The surface this binder covers on a Pseudoalteromonas phosphatase is a patchwork of helices and loops, with a small hydrophobic patch, a run of serines, some acidic side chains and stretches of exposed backbone. The binder is a 119-residue nanobody (VHH). All structures and binding effects here come from computation, not measurement.

Target sequence: MEHFCDLTAYHGVIFDMDGTLVDSDIALAKAIAPWCKMHDLDLDMVLSEGRGIRFEDFISRFVPHLDIHKEVKSLEGSEAVFADNVCEVAGANTFIRHLNQLQLPWVLATSADRENAVNRMQNSDLPVPSTMVTAEDVQRGKPDPEPFVIAASKLGVSSSACLVFEDSDAGVKGALAAGCDVVVVGSFCQLAHPNIVARVSDYNAWNEVLSAKVNTCKN

Starting nanobody: QLQLVESGGGLVQPGGSLRLSCEASGFTFSDAPMYWYRQAPGKQRELVAFISPDGSTYYADSVKGRFTISRDNAKNTVYLQMNSLRPEDTAIYYCVTGLGGYHRGNEYWGKGTPVTVSS

Numbering is sequential along each chain, with no antibody scheme. At the start, the binder's CDR2 residues Phe50 and Tyr58 cover the patch around target Val149, CDR1 Tyr35 meets target Ser158 to Ser160, and CDR3 Arg104 forms a salt bridge with target Asp181. Each design is built on, and compared with, the best one so far, which I call the template.

The first design combines p.Gly100Arg and p.Arg104Gly in CDR3 and is predicted to bind more tightly than the starting nanobody. Removing Arg104 costs the salt bridge, packing against target Tyr10 and Val197, and a hydrogen bond to the backbone of target Pro194. In exchange, Arg100 lies against target Gly179 and Asn195 and hydrogen-bonds to the Gly179 backbone, where glycine made only glancing contact. Binder Gly105 also gains a backbone-to-backbone hydrogen bond with target Ala9. Neither substitution can be credited alone, and both enter the template.

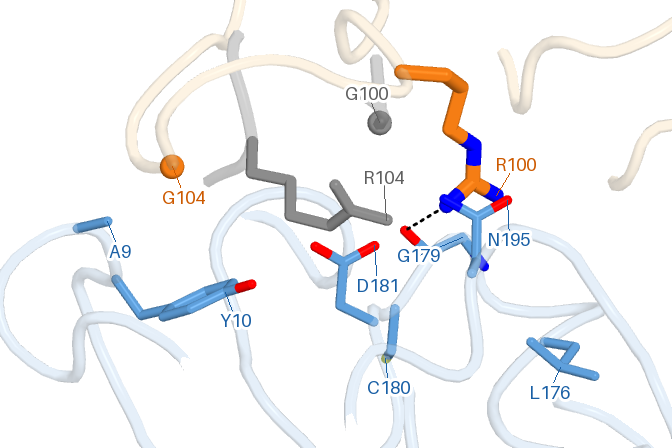
Substitutions p.Gly100Arg and p.Arg104Gly, with old side chains in gray, new ones in orange and target residues, including Ala9, Tyr10, Gly179, Asp181 and Asn195, in blue. These views use one predicted model apiece and draw its polar contacts as dashes; the text counts only contacts that most of the models share.

Relative to the template, p.Asn106Tyr in CDR3 weakens the predicted association. Asparagine and tyrosine both only graze target Ser160, so the ring adds little, while binder Gly105 loses its bond to target Ala9. The extra bulk may shift the loop. Asn106 stays.

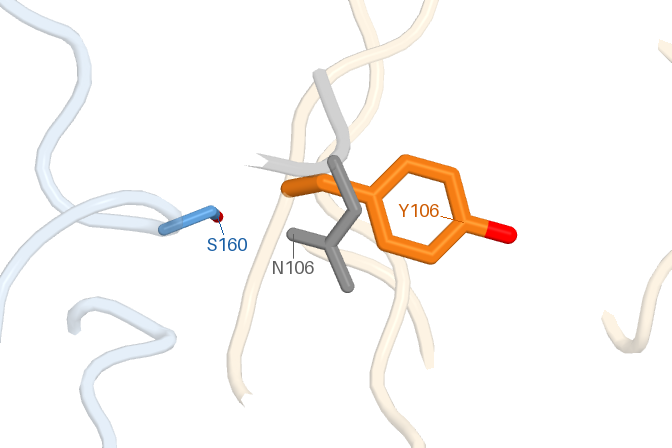
Substitution p.Asn106Tyr beside target Ser160.

The design with p.Asp31Glu in CDR1 and p.Gly101Arg in CDR3 should bind far less tightly than the template. Asp31 has no consistent target contact, and Gly101 just brushes target Asn195. The variant cannot be placed reliably on the target, so there are no new contacts to inspect. Position 101 may need glycine's small size or flexibility, but the pair does not isolate that, and both substitutions are dropped.

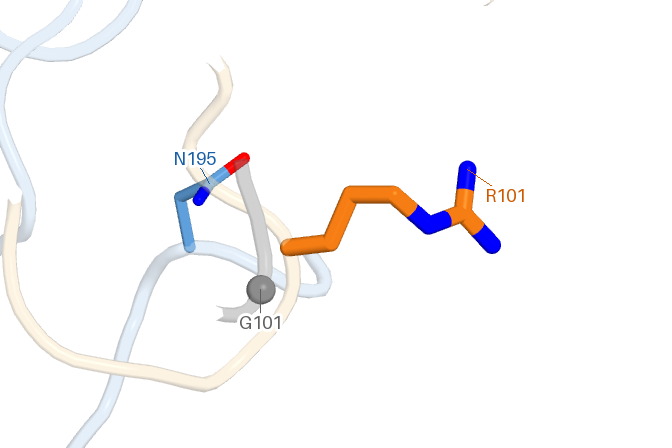
Substitution p.Gly101Arg beside target Asn195.

Under p.Tyr58Leu in CDR2, computed affinity goes down sharply. Tyrosine spans target Glu146, Val149 and Ile150 along a helix, whereas leucine no longer reaches Ile150. A new hydrogen bond from binder Arg100 to the backbone of target Leu176 does not compensate. The broad ring probably covers this helix better than a shorter, branched side chain, and the template keeps it.

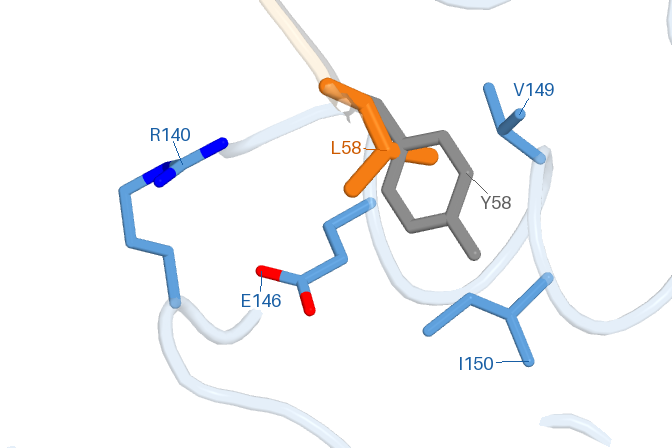
Substitution p.Tyr58Leu with target Arg140, Glu146, Val149 and Ile150.

Together, p.Gly98Leu and p.Asn106Thr in CDR3 make the modelled interaction much weaker. Both original residues sit at the edge of contact with target Ser160, and the variant has no dependable binding geometry. Leucine might crowd the serine run, or the branched threonine might alter the loop. Neither is carried forward.

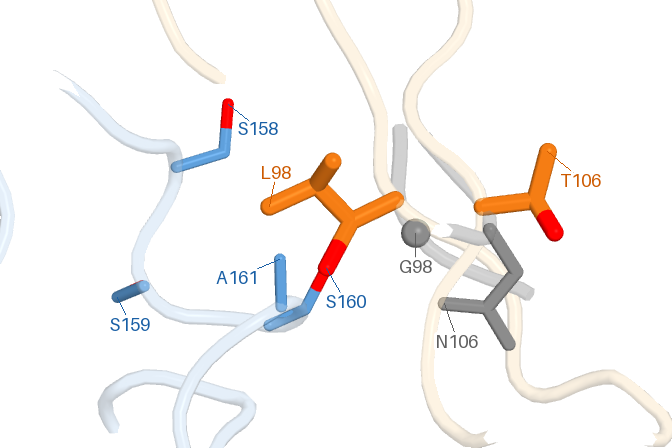
Substitutions p.Gly98Leu and p.Asn106Thr with target Ser158, Ser159, Ser160 and Ala161.

The CDR2 variant p.Phe50Asp is predicted to bind far less tightly than the template. Phenylalanine rests on target Pro145, Val149 and Ala178, all nonpolar, and with aspartate no convincing complex emerges. The likely problem is losing the ring's coverage, compounded by placing a charge against side chains that cannot replace its water shell. Phe50 stays.

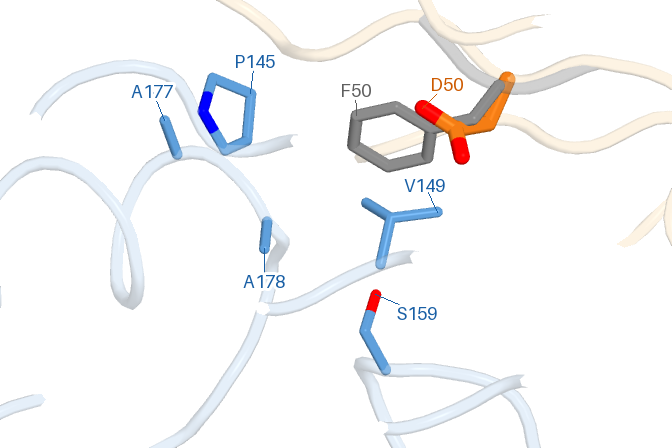
Substitution p.Phe50Asp laid onto the earlier design's pose, with target Pro145, Val149 and Ala178.

Relative to the template, p.Ser56Ile in CDR2 weakens the computed association. Either side chain lies against target Pro145. In the binder framework, Tyr37 even gains a hydrogen bond to the backbone of target Val157, and Leu47 gains contact with target Ser153. The contacts do not explain the loss, and serine is retained.

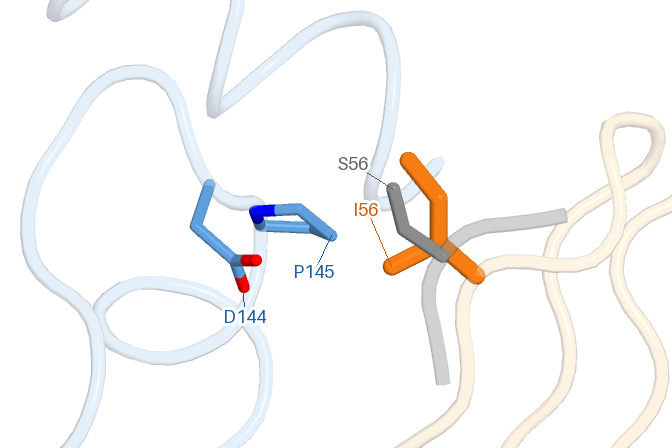
Substitution p.Ser56Ile with target Asp144 and Pro145.

A design carrying p.Tyr35Arg in CDR1 and p.Pro53Ser in CDR2 is expected to bind much less tightly. Tyr35 leans on target Ser158 and hydrogen-bonds to Ser159 and Ser160, while Pro53 only skims target Ala177. The variant's placement is uncertain. I suspect the loss of tyrosine, since flexible, charged arginine is a poor copy of a rigid ring with a hydroxyl, but the effects are not separated. The template is unchanged.

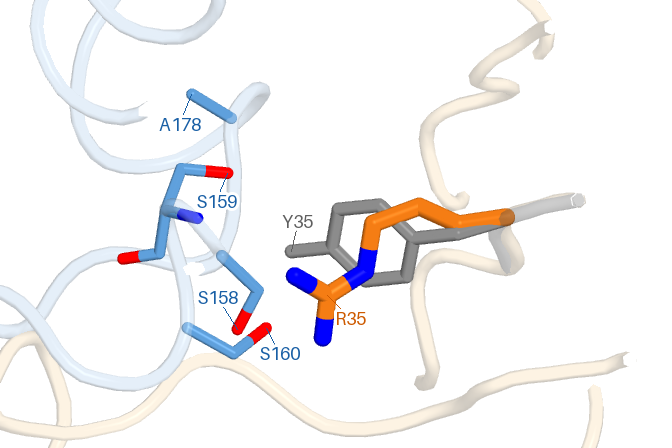
Substitution p.Tyr35Arg laid onto the earlier design's pose, with target Ser158, Ser159, Ser160 and Ala178.

With p.Gly98Tyr and p.His103Phe in CDR3, predicted affinity falls steeply. In the template, Gly98 lightly touches target Ser160 and His103 has no persistent partner. The variant yields no trustworthy complex and is set aside. Both designs that enlarge position 98 fare badly, which suggests limited room there, although each includes another substitution.

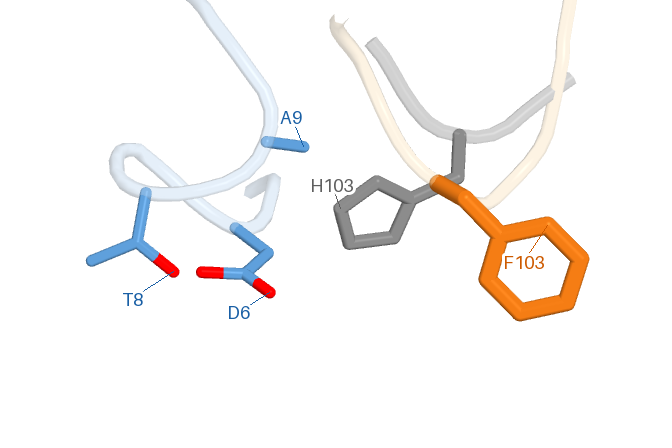
Substitution p.His103Phe laid onto the earlier design's pose, with target Asp6, Thr8 and Ala9.

Compared with the template, p.Pro53Ala in CDR2 makes the predicted interaction stronger. Proline makes marginal contact with target Ala177 and alanine has no lasting contact at all, so direct interactions do not account for the gain. Releasing proline's backbone constraint may help the loop settle. Ala53 joins the template.

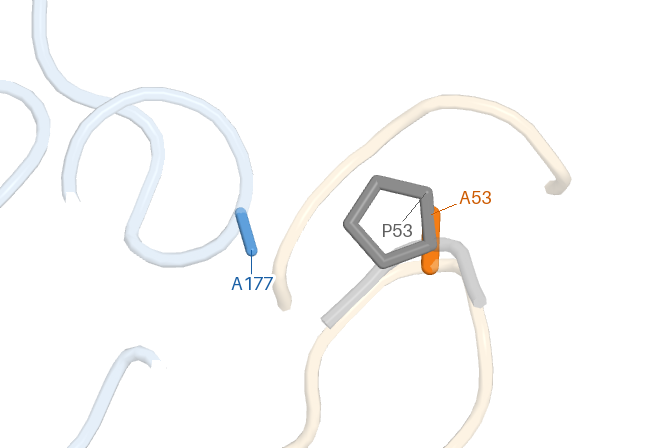
Substitution p.Pro53Ala near target Ala177.

Next door in CDR2, the p.Ser52Asp variant is computed to bind far less tightly than this new template. Serine only grazes target Ala177, and the aspartate version has no reliable bound arrangement. A carboxylate may be hard to accommodate beside nonpolar side chains and backbone carbonyls. Ser52 stays.

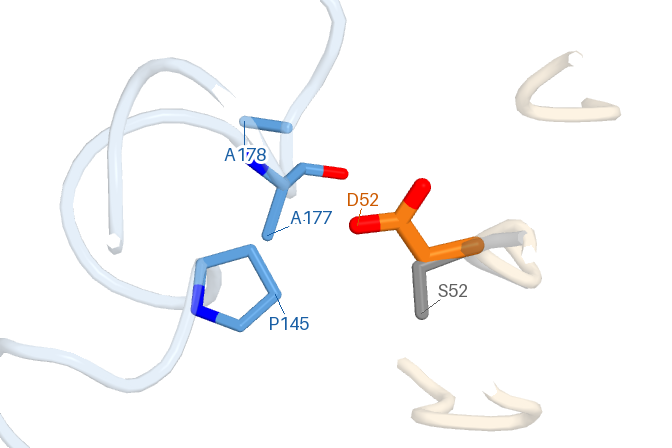
Substitution p.Ser52Asp laid onto the earlier design's pose, with target Pro145, Ala177 and Ala178.

Pairing p.Arg100Tyr with p.Gly104Ile in CDR3 greatly weakens the modelled association. In the template, Arg100 rests against target Gly179, and Gly104 lies just within reach of target Ala9, Tyr10, Ser160 and Asp181. How the variant would sit is unresolved. Isoleucine could crowd that space, and tyrosine could be a poor replacement for arginine. Neither is kept.

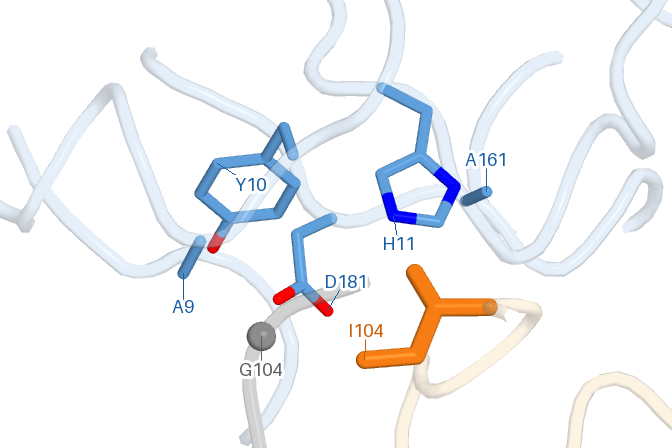
Substitution p.Gly104Ile laid onto the earlier design's pose, with target Ala9, Tyr10, His11, Ala161 and Asp181.

The p.Phe50Met design is expected to bind far less tightly than the template. With methionine replacing the ring on target Pro145, Val149 and Ala178, there is again no well-defined complex. Since a hydrophobic replacement suffers as aspartate does, charge cannot be the whole story. The patch seems to need the flat, rigid shape of phenylalanine, which is retained.

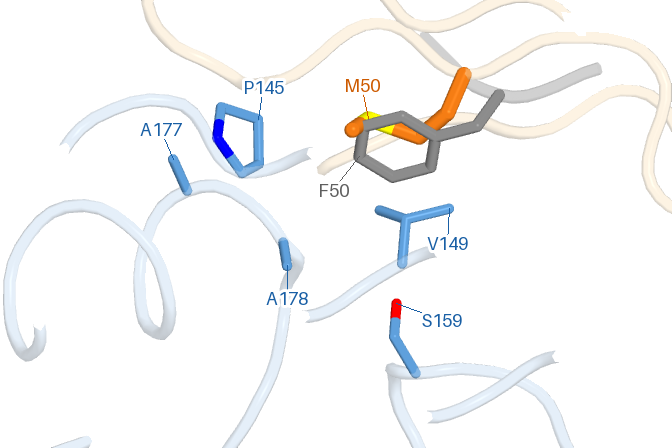
Substitution p.Phe50Met with target Pro145, Val149 and Ala178.

Under p.Tyr35Leu, predicted affinity drops a long way. In this template the CDR1 tyrosine lies against target Ser158 and Ser160, hydrogen-bonding to the Ser159 and Ser160 side chains and the backbone of Ser160 and Ala178. Leucine's side chain can form no such bonds, which plausibly explains why the variant finds no clear placement. Tyr35 stays.

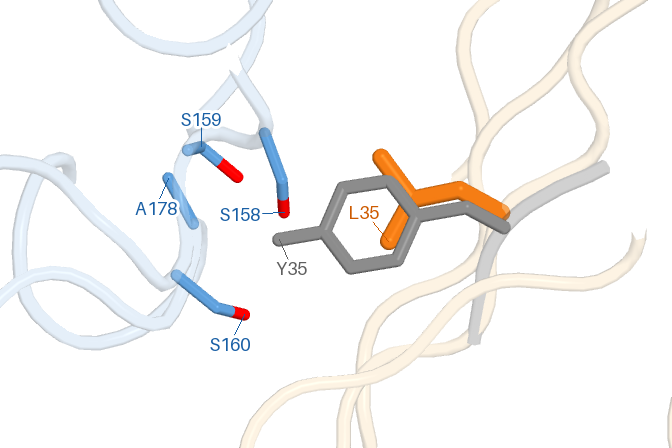
Substitution p.Tyr35Leu with target Ser158, Ser159, Ser160 and Ala178.

Relative to the template, p.Tyr35Asn with the CDR2 substitution p.Thr57Asp makes the computed interaction weaker. Asn35 scarcely reaches target Ser158 and loses tyrosine's hydrogen bonds. Asp57 keeps threonine's bond to target Arg140, which is made through the binder backbone. Elsewhere, binder Ser56 gains a hydrogen bond to target Asp144 and the binder Gly98 backbone gains one to target Ser160, but binder Gly105 lets go of target Ala9. Asparagine is probably too short to stand in for tyrosine, though Asp57 may also contribute. Both are dropped.

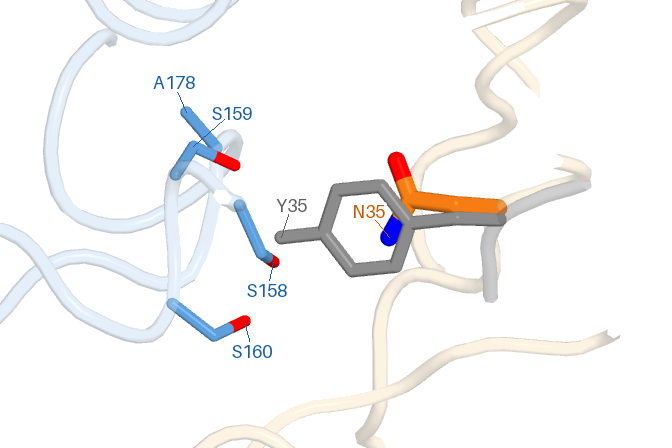
Substitution p.Tyr35Asn with target Ser158, Ser159, Ser160 and Ala178.

The CDR3 design with p.Gly104Phe and p.Gly105Leu is expected to bind much less tightly. The glycines run close to the target, Gly104 skimming Tyr10, Asp181 and nearby residues, and Gly105 pairing with the backbone of target Ala9. The variant gives no credible complex, perhaps because bulky side chains prevent that close approach. Both glycines remain.

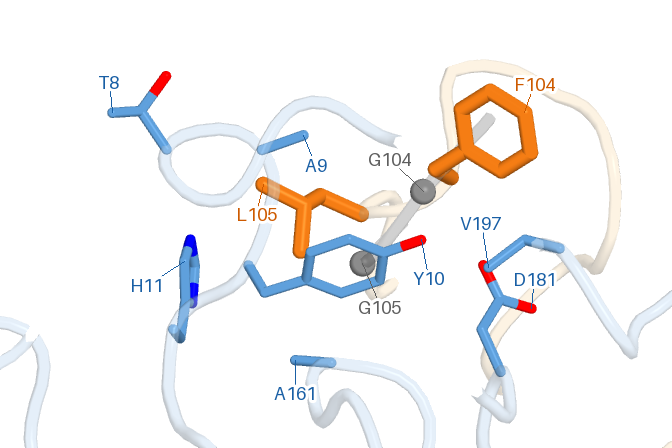
Substitutions p.Gly104Phe and p.Gly105Leu with target Ala9, Tyr10, Asp181 and Val197.

With p.Arg100Leu in CDR3, modelled affinity goes down markedly. Arginine lies against target Gly179, whereas leucine contacts target Pro194 instead. The binder Gly101 backbone gains a hydrogen bond to target Asn195, without rescuing the design. Exposed target backbone likely suits arginine's long reach and hydrogen-bond donors, a reading that also fits the earlier tyrosine design. Arg100 stays.

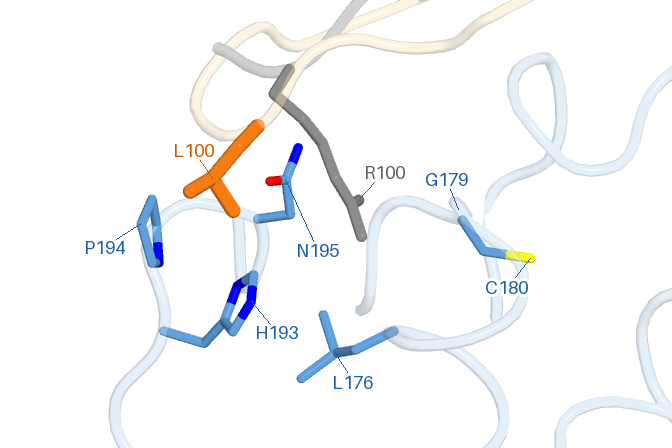
Substitution p.Arg100Leu with target Gly179, Cys180, Pro194 and Asn195.

Relative to the template, p.Ala32Ser in CDR1 makes the predicted interaction much stronger. Neither alanine nor serine holds a contact with the target, and the gains appear in CDR3. Binder Arg100 hydrogen-bonds to the backbone of target Cys180, and the backbones of binder Gly101 and Tyr102 bond to target Asn195. The effect looks indirect, with the new hydroxyl perhaps helping to position the neighboring loop. Ser32 is kept.

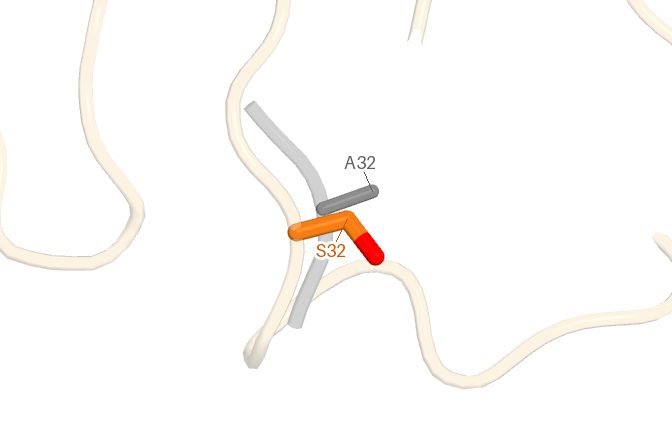
Substitution p.Ala32Ser, with no target residue close enough to be drawn.

The best design overall therefore carries p.Ala32Ser, p.Pro53Ala, p.Gly100Arg and p.Arg104Gly. It is predicted to bind far more tightly than the starting nanobody, and its interface is modelled with confidence.

Final nanobody: QLQLVESGGGLVQPGGSLRLSCEASGFTFSDSPMYWYRQAPGKQRELVAFISADGSTYYADSVKGRFTISRDNAKNTVYLQMNSLRPEDTAIYYCVTGLRGYHGGNEYWGKGTPVTVSS

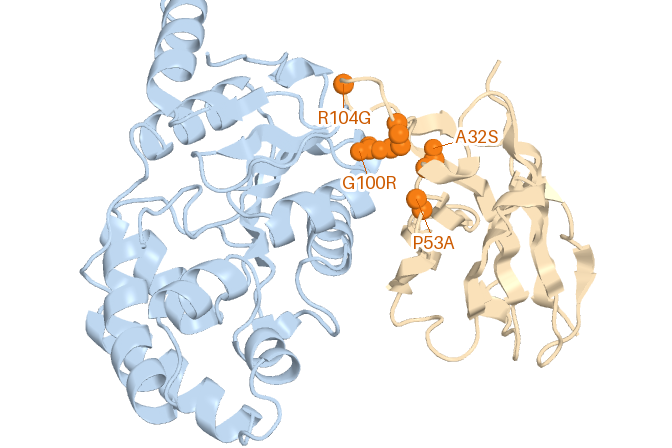
The whole final complex, with the target in pale blue, the binder in pale orange and side chains that differ from the start as orange spheres.

For this target, the predictions favor a binder anchored by aromatic side chains: Phe50 on the nonpolar patch of target Pro145, Val149 and Ala178, Tyr58 along the helix at target Glu146 to Ile150, and Tyr35 hydrogen-bonding into the serine run. In CDR3 they favor arginine at 100, reaching the backbone of target Gly179 and Cys180, followed by a glycine-rich loop whose own backbone bonds to target Asn195, Tyr10 and Asp181. Just outside the contact surface, they prefer the small residues Ser32 and Ala53.

They disfavor trading those aromatics for the aliphatic or charged residues tried, as well as aspartate at binder position 52, isoleucine at 56, leucine at 100 and tyrosine at 106. Bulk at binder glycines 98, 101, 104 and 105 also looks best avoided, though that evidence comes from paired substitutions.